Side chain swaps in a minibinder against sigma24

The target is the DNA-directed RNA polymerase specialized sigma subunit, sigma24, from Bacillota.

Target sequence, possibly one domain of the protein: MQIKDSYYKSTEKLLYNYNMLKVSIENMNAEIRELESESGVTSIDYESEKIAPTNKIGNPTEEVAIKNITSIDLLKKRIEKTQDKIDKMDRAIEKLSESEKQIITMRYIDGKQWFEIAYEANYNERWCKELRKRAIKKLTIGVYGYTALIEHQFIENI

Starting minibinder sequence: SKEELKELMEKILKTEDPDEAMRLMMEFLEKVEDEDLMQELMDKLNKKFAKSKDEPIMKAIDKFMDKFFEKMDQQ

Predicted complex (target, then binder):
Amino acid sequence: MQIKDSYYKSTEKLLYNYNMLKVSIENMNAEIRELESESGVTSIDYESEKIAPTNKIGNPTEEVAIKNITSIDLLKKRIEKTQDKIDKMDRAIEKLSESEKQIITMRYIDGKQWFEIAYEANYNERWCKELRKRAIKKLTIGVYGYTALIEHQFIENI
Amino acid sequence: SKEELKELMEKILKTEDPDEAMRLMMEFLEKVEDEDLMQELMDKLNKKFAKSKDEPIMKAIDKFMDKFFEKMDQQ
């Protein structure tokens, strides 16, 4: 079975950016923590009882809290989607052969050239490139499922 | 039989004569149905001879790879 070229290239892009996507999640989590602190829960709780009357006008503290809740929700959704893609890739990588994992890591994570990969892995360069191709096919199916396959099934409208 | 193919793999890896190696590799390709087992042989061959000079055994391995890819493309 063959896969669509666009999905093959999407898989390569995901691998090239794999570590930076993890960093992105760490930064989004840090931003959420900053926004939660900024909601004033820690700084307002003990002062609001002393200072502010309980008047029912719109106040800036409530507006900031509402804005921060919306921002946090958006960040949480982005984290979830990014983490889901990483988790799918992790599960797919675990199904590769040891030689396939080695080649993928060297090429996409370590950014090595083919002659370096061939020398360090102790394979000829032709086989390294074939291992890469076989690995990307498996990863593409593992991450994207059947939508990545080139179909020749029945047309729904005949 | 997987054990028969494993024995044939060991013969292929031990053979230093390129013509005998090619004969055994083509016998293996004819009998093998398991892609994982075929990849195992390819891994071992390409590792054992990775640093070999441009010698007849490497030409035999290259021809074997051509036949392997032809078989894979005909599914």
């Amino acid at each position: 079975m063959q896969i669509k070229d666009s999905y093959y290239k999407s898989t390569e892009k995901l691998l090239y950016n794999y570590n930076m996507l993890k960093v992105s999640i760490e930064n989004m989590n840090a931003e959420i923590r900053e926004l939660e602190s900024e909601s004033g829960v820690t700084s307002i709780d003990y002062e609001s009882e002393k200072i502010a009357p309980t008047n029912k006008i719109g106040n800036p503290t409530e507006e900031v809290a509402i804005k921060n809740i919306t921002s946090i929700d958006l960040l949480k959704k982005r984290i979830e989607k990014t983490q889901d893609k990483i988790d799918k890739m992790d599960r797919a990588i675990e199904k590769l052969s040891e030689s396939e994992k080695q080649i993928i890591t060297m090429r996409y994570i370590d950014g090595k050239q083919w002659f370096e990969i061939a020398y360090e892995a102790n394979y000829n360069e032709r086989w390294c490139k074939e291992l890469r191709k076989r690995a990307i096919k498996k990863l593409t199916i593992g991450v994207y499922g059947y939508t990545a396959l080139i179909e020749h099934q029945f047309i729904e409208n005949i | 039989s997987k054990e028969e193919l494993k024995e044939l793999m060991e013969k292929i890896l031990k053979t230093e004569d390129p013509d005998e190696a090619m004969r055994l590799m083509m016998e293996f390709l004819e009998k093998v149905e398991d892609e994982d087992l075929m990849q195992e042989l390819m891994d071992k061959l390409n590792k054992k001879f990775a640093k070999s000079k441009d010698e007849p055994i490497m030409k035999a391995i290259d021809k074997f790879m051509d036949k392997f890819f032809e078989k894979m493309d005909q599914q």

All structures and binding outcomes here are computed predictions, which only experiments could confirm.

The first variant carries M42Y in the binder's third helix and comes out behind the starting design in the prediction. A flexible methionine becomes a bulkier aromatic residue, but neither design has a reliable placement on the target, so contacts cannot explain the result. The starting design remains the incumbent, the best design so far and the basis for the next variant.

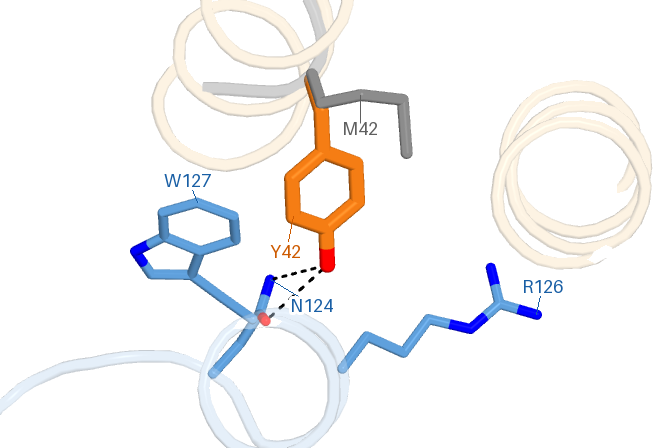
M42Y is overlaid near target Asn124, Arg126 and Trp127, with the old side chain gray, the new one orange and target residues blue. Here and below, any dashes link polar atoms that lie close in one sampled model; only those that persist from model to model count as bonds in the text.

Combining Q39N, D43I and A50F also leaves the design behind in the prediction. These swaps shorten an amide and remove a charge in helix 3, and add a ring to the following loop. The binding mode stays uncertain, and no single swap can be blamed.

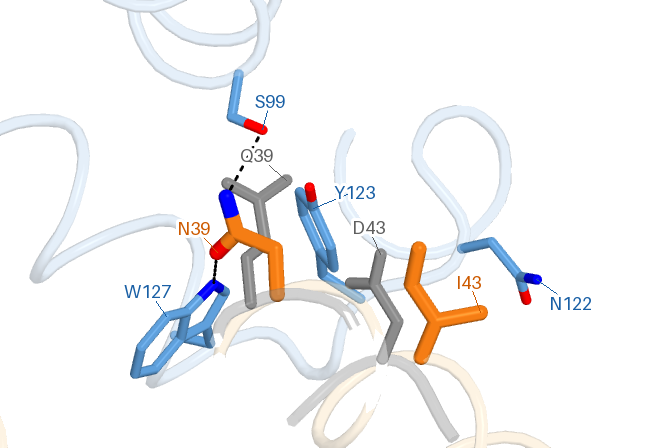
Q39N and D43I are overlaid near target Ser99, Asn122, Tyr123 and Trp127.

On its own, D43I comes out behind the incumbent. Exchanging this carboxylate for a branched hydrocarbon is therefore unfavorable in the model even without the other swaps, though no dependable contacts show why.

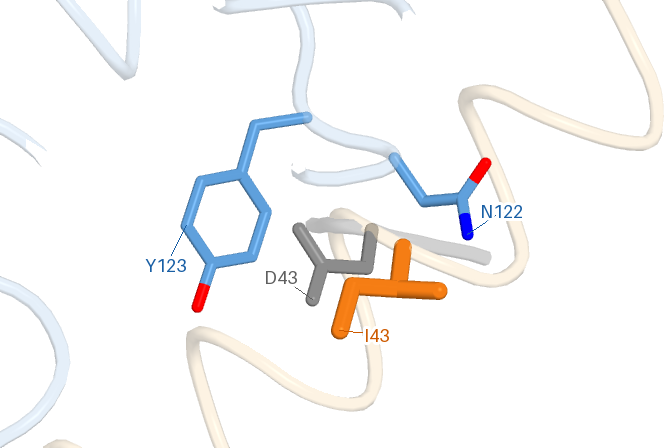
D43I is overlaid beside target Asn122 and Tyr123.

The prediction puts a variant with K47V, K51R and F68P behind. Proline lacks the backbone hydrogen that a helix uses for bonding, so it may disturb helix 4. That is only an inference, since the swaps come together and the binder's position remains unresolved.

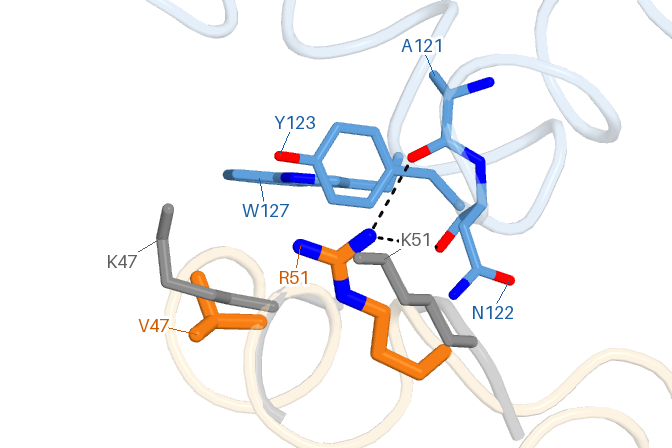
K47V and K51R are overlaid near target Ala121, Asn122, Tyr123 and Trp127.

With D43A and D62E, the design again trails in the prediction. Helix 3 loses an acidic group while one in helix 4 gains reach, and the modelled complex is too uncertain to supply a reason.

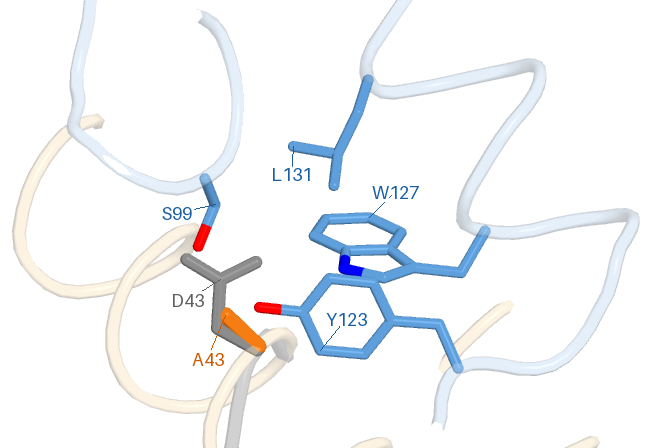
D43A is shown with target Ser99, Tyr123, Trp127 and Leu131.

The pair F68D and F69L comes out behind as well. Two neighboring rings in helix 4 give way to a charge and an aliphatic chain. Losing nonpolar surface may matter, but there is no trustworthy interface against which to check that idea.

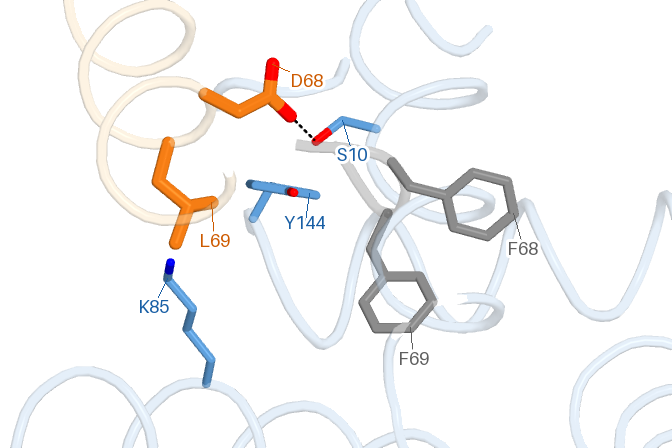
F68D and F69L are overlaid near target Ser10, Lys85 and Tyr144.

A variant bearing D43S, K47E and D66S falls behind in the prediction. It trades two acids for small hydroxyl side chains and reverses a charge on helix 3. The binder still has no settled site, leaving the cause open.

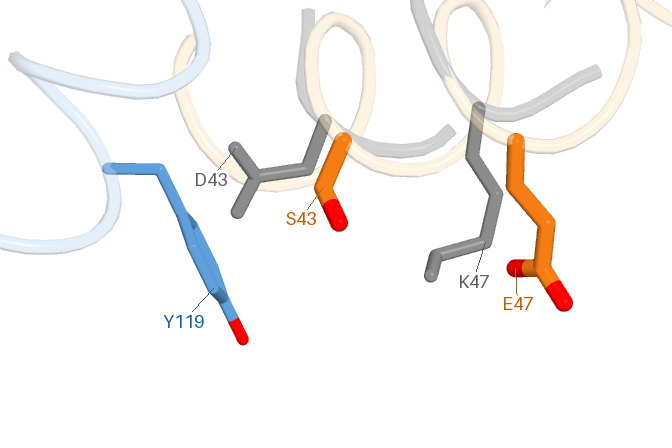
D43S and K47E are overlaid near target Tyr119.

The single swap N46F comes out ahead in the prediction. With Asn46 in helix 3, the binder could not be placed reliably; with Phe46, it docks with the new ring against target Tyr123, Asn124 and Trp127. A phenyl ring can cover aromatic surface that a small polar amide suits poorly, so it probably acts as an anchor. This variant becomes the incumbent.

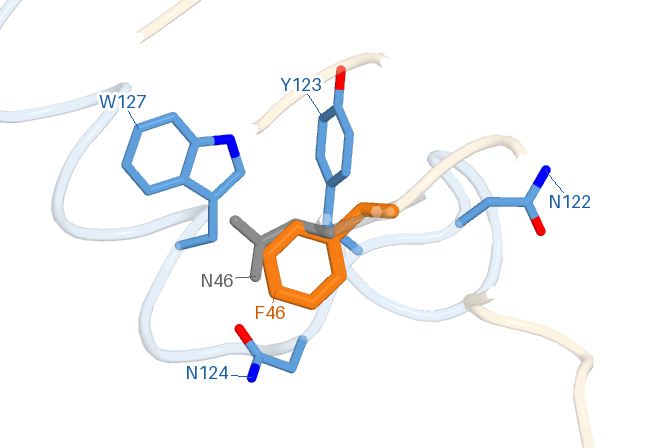
N46F is shown with target Asn122, Tyr123, Asn124 and Trp127.

Adding Q39N, K51H and F69Y puts the design far behind in the prediction. In the incumbent, binder Gln39 hydrogen bonds to target Ser97, Glu100 and Arg134 and lies against Trp127, Leu131 and Arg134. Binder Phe69 rests on target Arg126, Trp127 and Glu130, while binder Lys51 only grazes target Asn122. The variant loses its defined placement altogether. A shorter amide may fail to reach, or the added hydroxyl may fit poorly, but these effects cannot be separated.

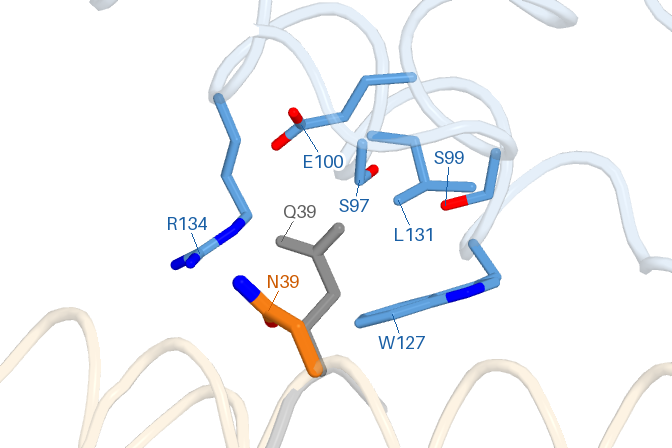
Q39N is overlaid among target Ser97, Glu100, Trp127, Leu131 and Arg134.

D43L with A50M likewise comes out far behind. Binder Asp43 had been hydrogen bonding to target Ser99 and Trp127, and binder Ala50 had sat against target Asn122. Leucine cannot make those side chain bonds, and methionine may be too long for the alanine's space. Either could explain why the model no longer settles on a binding mode.

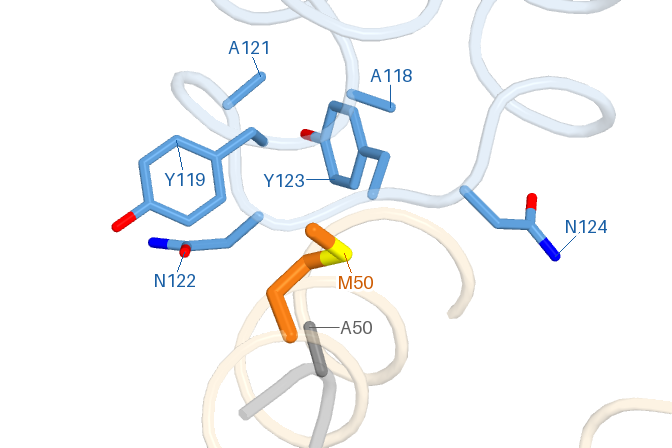
A50M is overlaid near target Ala121, Asn122, Tyr123 and Asn124.

Together, Q39Y and F69I move the design ahead in the prediction. Binder Tyr39 gives up the glutamine's hydrogen bonds but keeps its packing against target Trp127, Leu131 and Arg134, a surface that may suit a broad ring. Binder Ile69 still meets target Arg126 and Glu130, though here it lacks the phenylalanine's contact with Trp127. Elsewhere, binder Asp43 shifts a hydrogen bond from target Trp127 to Tyr123, and binder Asp36 loses a salt bridge to target Lys138. A better fit of shapes may outweigh the lost polar bonds. Both swaps are carried forward and share the credit.

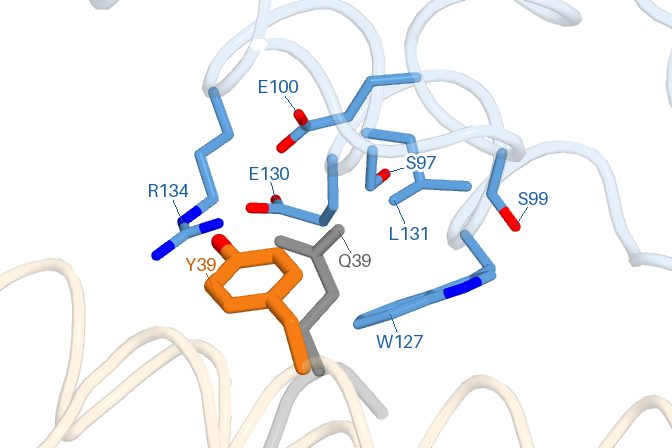
Q39Y is shown with target Ser97, Glu100, Trp127, Glu130, Leu131 and Arg134.

The prediction places D62E with D66A, both in helix 4, ahead of that incumbent. Binder Asp62 had a hydrogen bond to target Asn124 and binder Asp66 a salt bridge to target Arg126, whereas their replacements merely brush those partners. The gains appear on helix 3, where Tyr39 now packs against and hydrogen bonds to target Glu130, and binder Lys47 lies against target Tyr123. Polar bonds must compete with water, so giving these up may cost little while letting the binder settle differently. Both swaps stay.

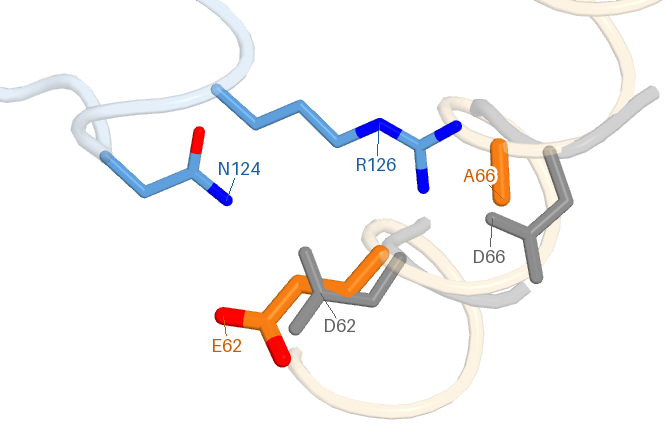
D62E and D66A are shown beside target Asn124 and Arg126.

Y39W paired with M42L lands far behind in the prediction. Binder Trp39 meets the same target residues as the tyrosine but loses the hydrogen bond to Glu130, and binder Leu42 touches target Trp127 as the methionine did. Although binder Glu62 gains a hydrogen bond to target Asn124, the binder's Glu35, Met65 and Phe68 lose contacts with the target's Arg134, Asn124 and Trp127, respectively, the first a salt bridge. The larger ring or the branched leucine may shift the helices enough to spoil neighboring interactions.

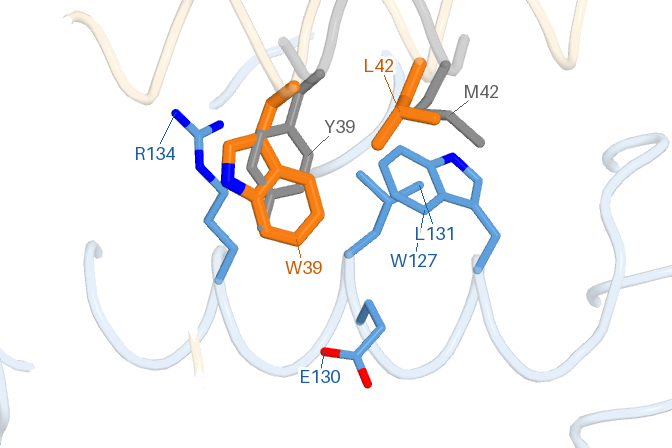
Y39W and M42L are shown with target Trp127, Glu130, Leu131 and Arg134.

A variant with K6E, D19E and M65A comes out ahead in the prediction. Binder positions 6 and 19, in helices 1 and 2, make no lasting contact with the target before or after. In helix 4, Met65 had lain across target Asn124, Arg126 and Trp127, while Ala65 scarcely reaches Trp127. Binder Glu70 now forms a salt bridge with target Arg126, perhaps because the smaller side chain leaves the arginine room. The distant swaps could also contribute, and all three pass into the incumbent.

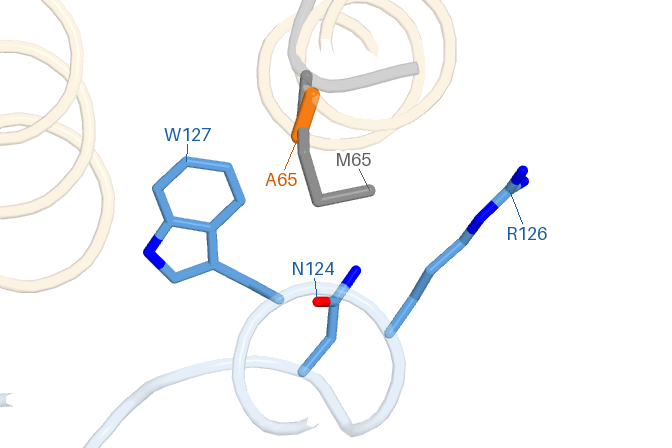
M65A is shown with target Asn124, Arg126 and Trp127.

P18A, F46H and A66D together send the design far behind in the prediction. Binder position 18, in helix 2, has no persistent target contact in either form. Binder His46 leaves the phenylalanine's partners Asn124 and Trp127, lying instead against target Ala121, Asn122 and Tyr123 and hydrogen bonding to the Ala121 backbone. The binder's Lys47 and Ala50 also lose their packing. Binder Asp66 restores the salt bridge to target Arg126, and binder Asp73 is no longer close to the like charge of target Glu130, yet these changes do not compensate. Loss of the nonpolar anchor is a plausible cause, though it is not isolated here.

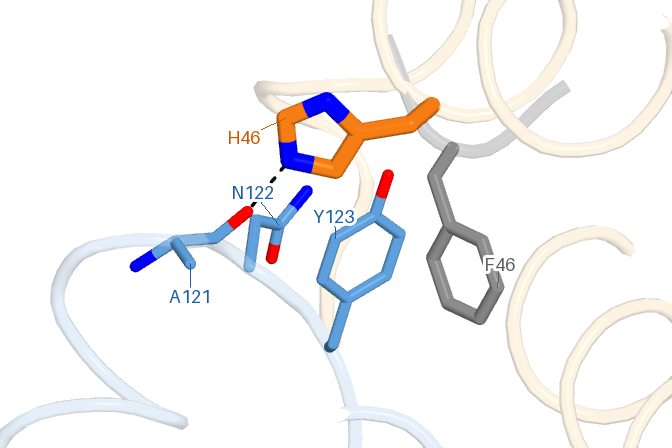
F46H is overlaid beside target Ala121, Asn122 and Tyr123.

With E62T and A65F, the variant comes out far behind the incumbent. Binder Thr62 loses the glutamate's faint contact with target Asn124, while Phe65 presses against target Arg126 and Trp127, where alanine made little contact. Binder Asp43 gains a hydrogen bond to target Trp127, but binder Ile69 parts from target Arg126 and Trp127, and binder Tyr39 from target Leu131. The new ring appears to make its contacts at the expense of existing ones, consistent with position 65 favoring a small residue.

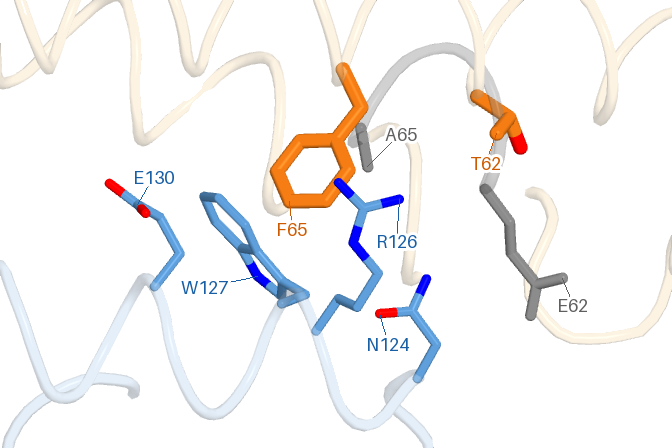
E62T and A65F are shown with target Asn124, Arg126, Trp127 and Glu130.

The best design overall is thus the incumbent carrying K6E, D19E, Q39Y, N46F, D62E, M65A, D66A and F69I. It comes out far ahead of the starting design in the prediction, and its interface is modelled with confidence.

Final sequence: SKEELEELMEKILKTEDPEEAMRLMMEFLEKVEDEDLMYELMDKLFKKFAKSKDEPIMKAIEKFAAKFIEKMDQQ

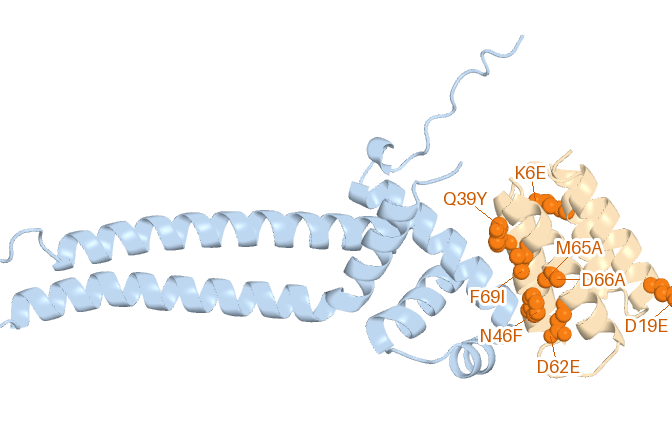
The whole final complex is shown with the target pale blue, the binder pale orange and the side chains that differ from the start as orange spheres.

The predictions favor a binder whose third and fourth helices surround target Trp127 with nonpolar side chains. The clearest preference, supported by a single swap, is phenylalanine at binder position 46, against target Tyr123, Asn124 and Trp127. From grouped swaps, the favored residues include tyrosine at 39, which packs along target Trp127, Leu131 and Arg134 and hydrogen bonds to Glu130, and isoleucine at 69. Binder Met42 and Phe68 complete the cover over Trp127, while binder Lys47 and Ala50 rest on target Tyr123 and Asn122.

Around this core, the favored design uses acidic side chains. Binder Asp43 hydrogen bonds to target Ser99 and Tyr123, and binder Asp36, Glu70 and Asp73 pair with target Arg134, Arg126 and Lys133, respectively. Alanine suits binder positions 65 and 66, even at the cost of direct contacts. The predictions argue against a hydrophobic residue at 43 and, with less certainty because the swaps came in groups, against histidine at 46, asparagine or tryptophan at 39, bulk at 50 or 65, and proline or aspartate at 68.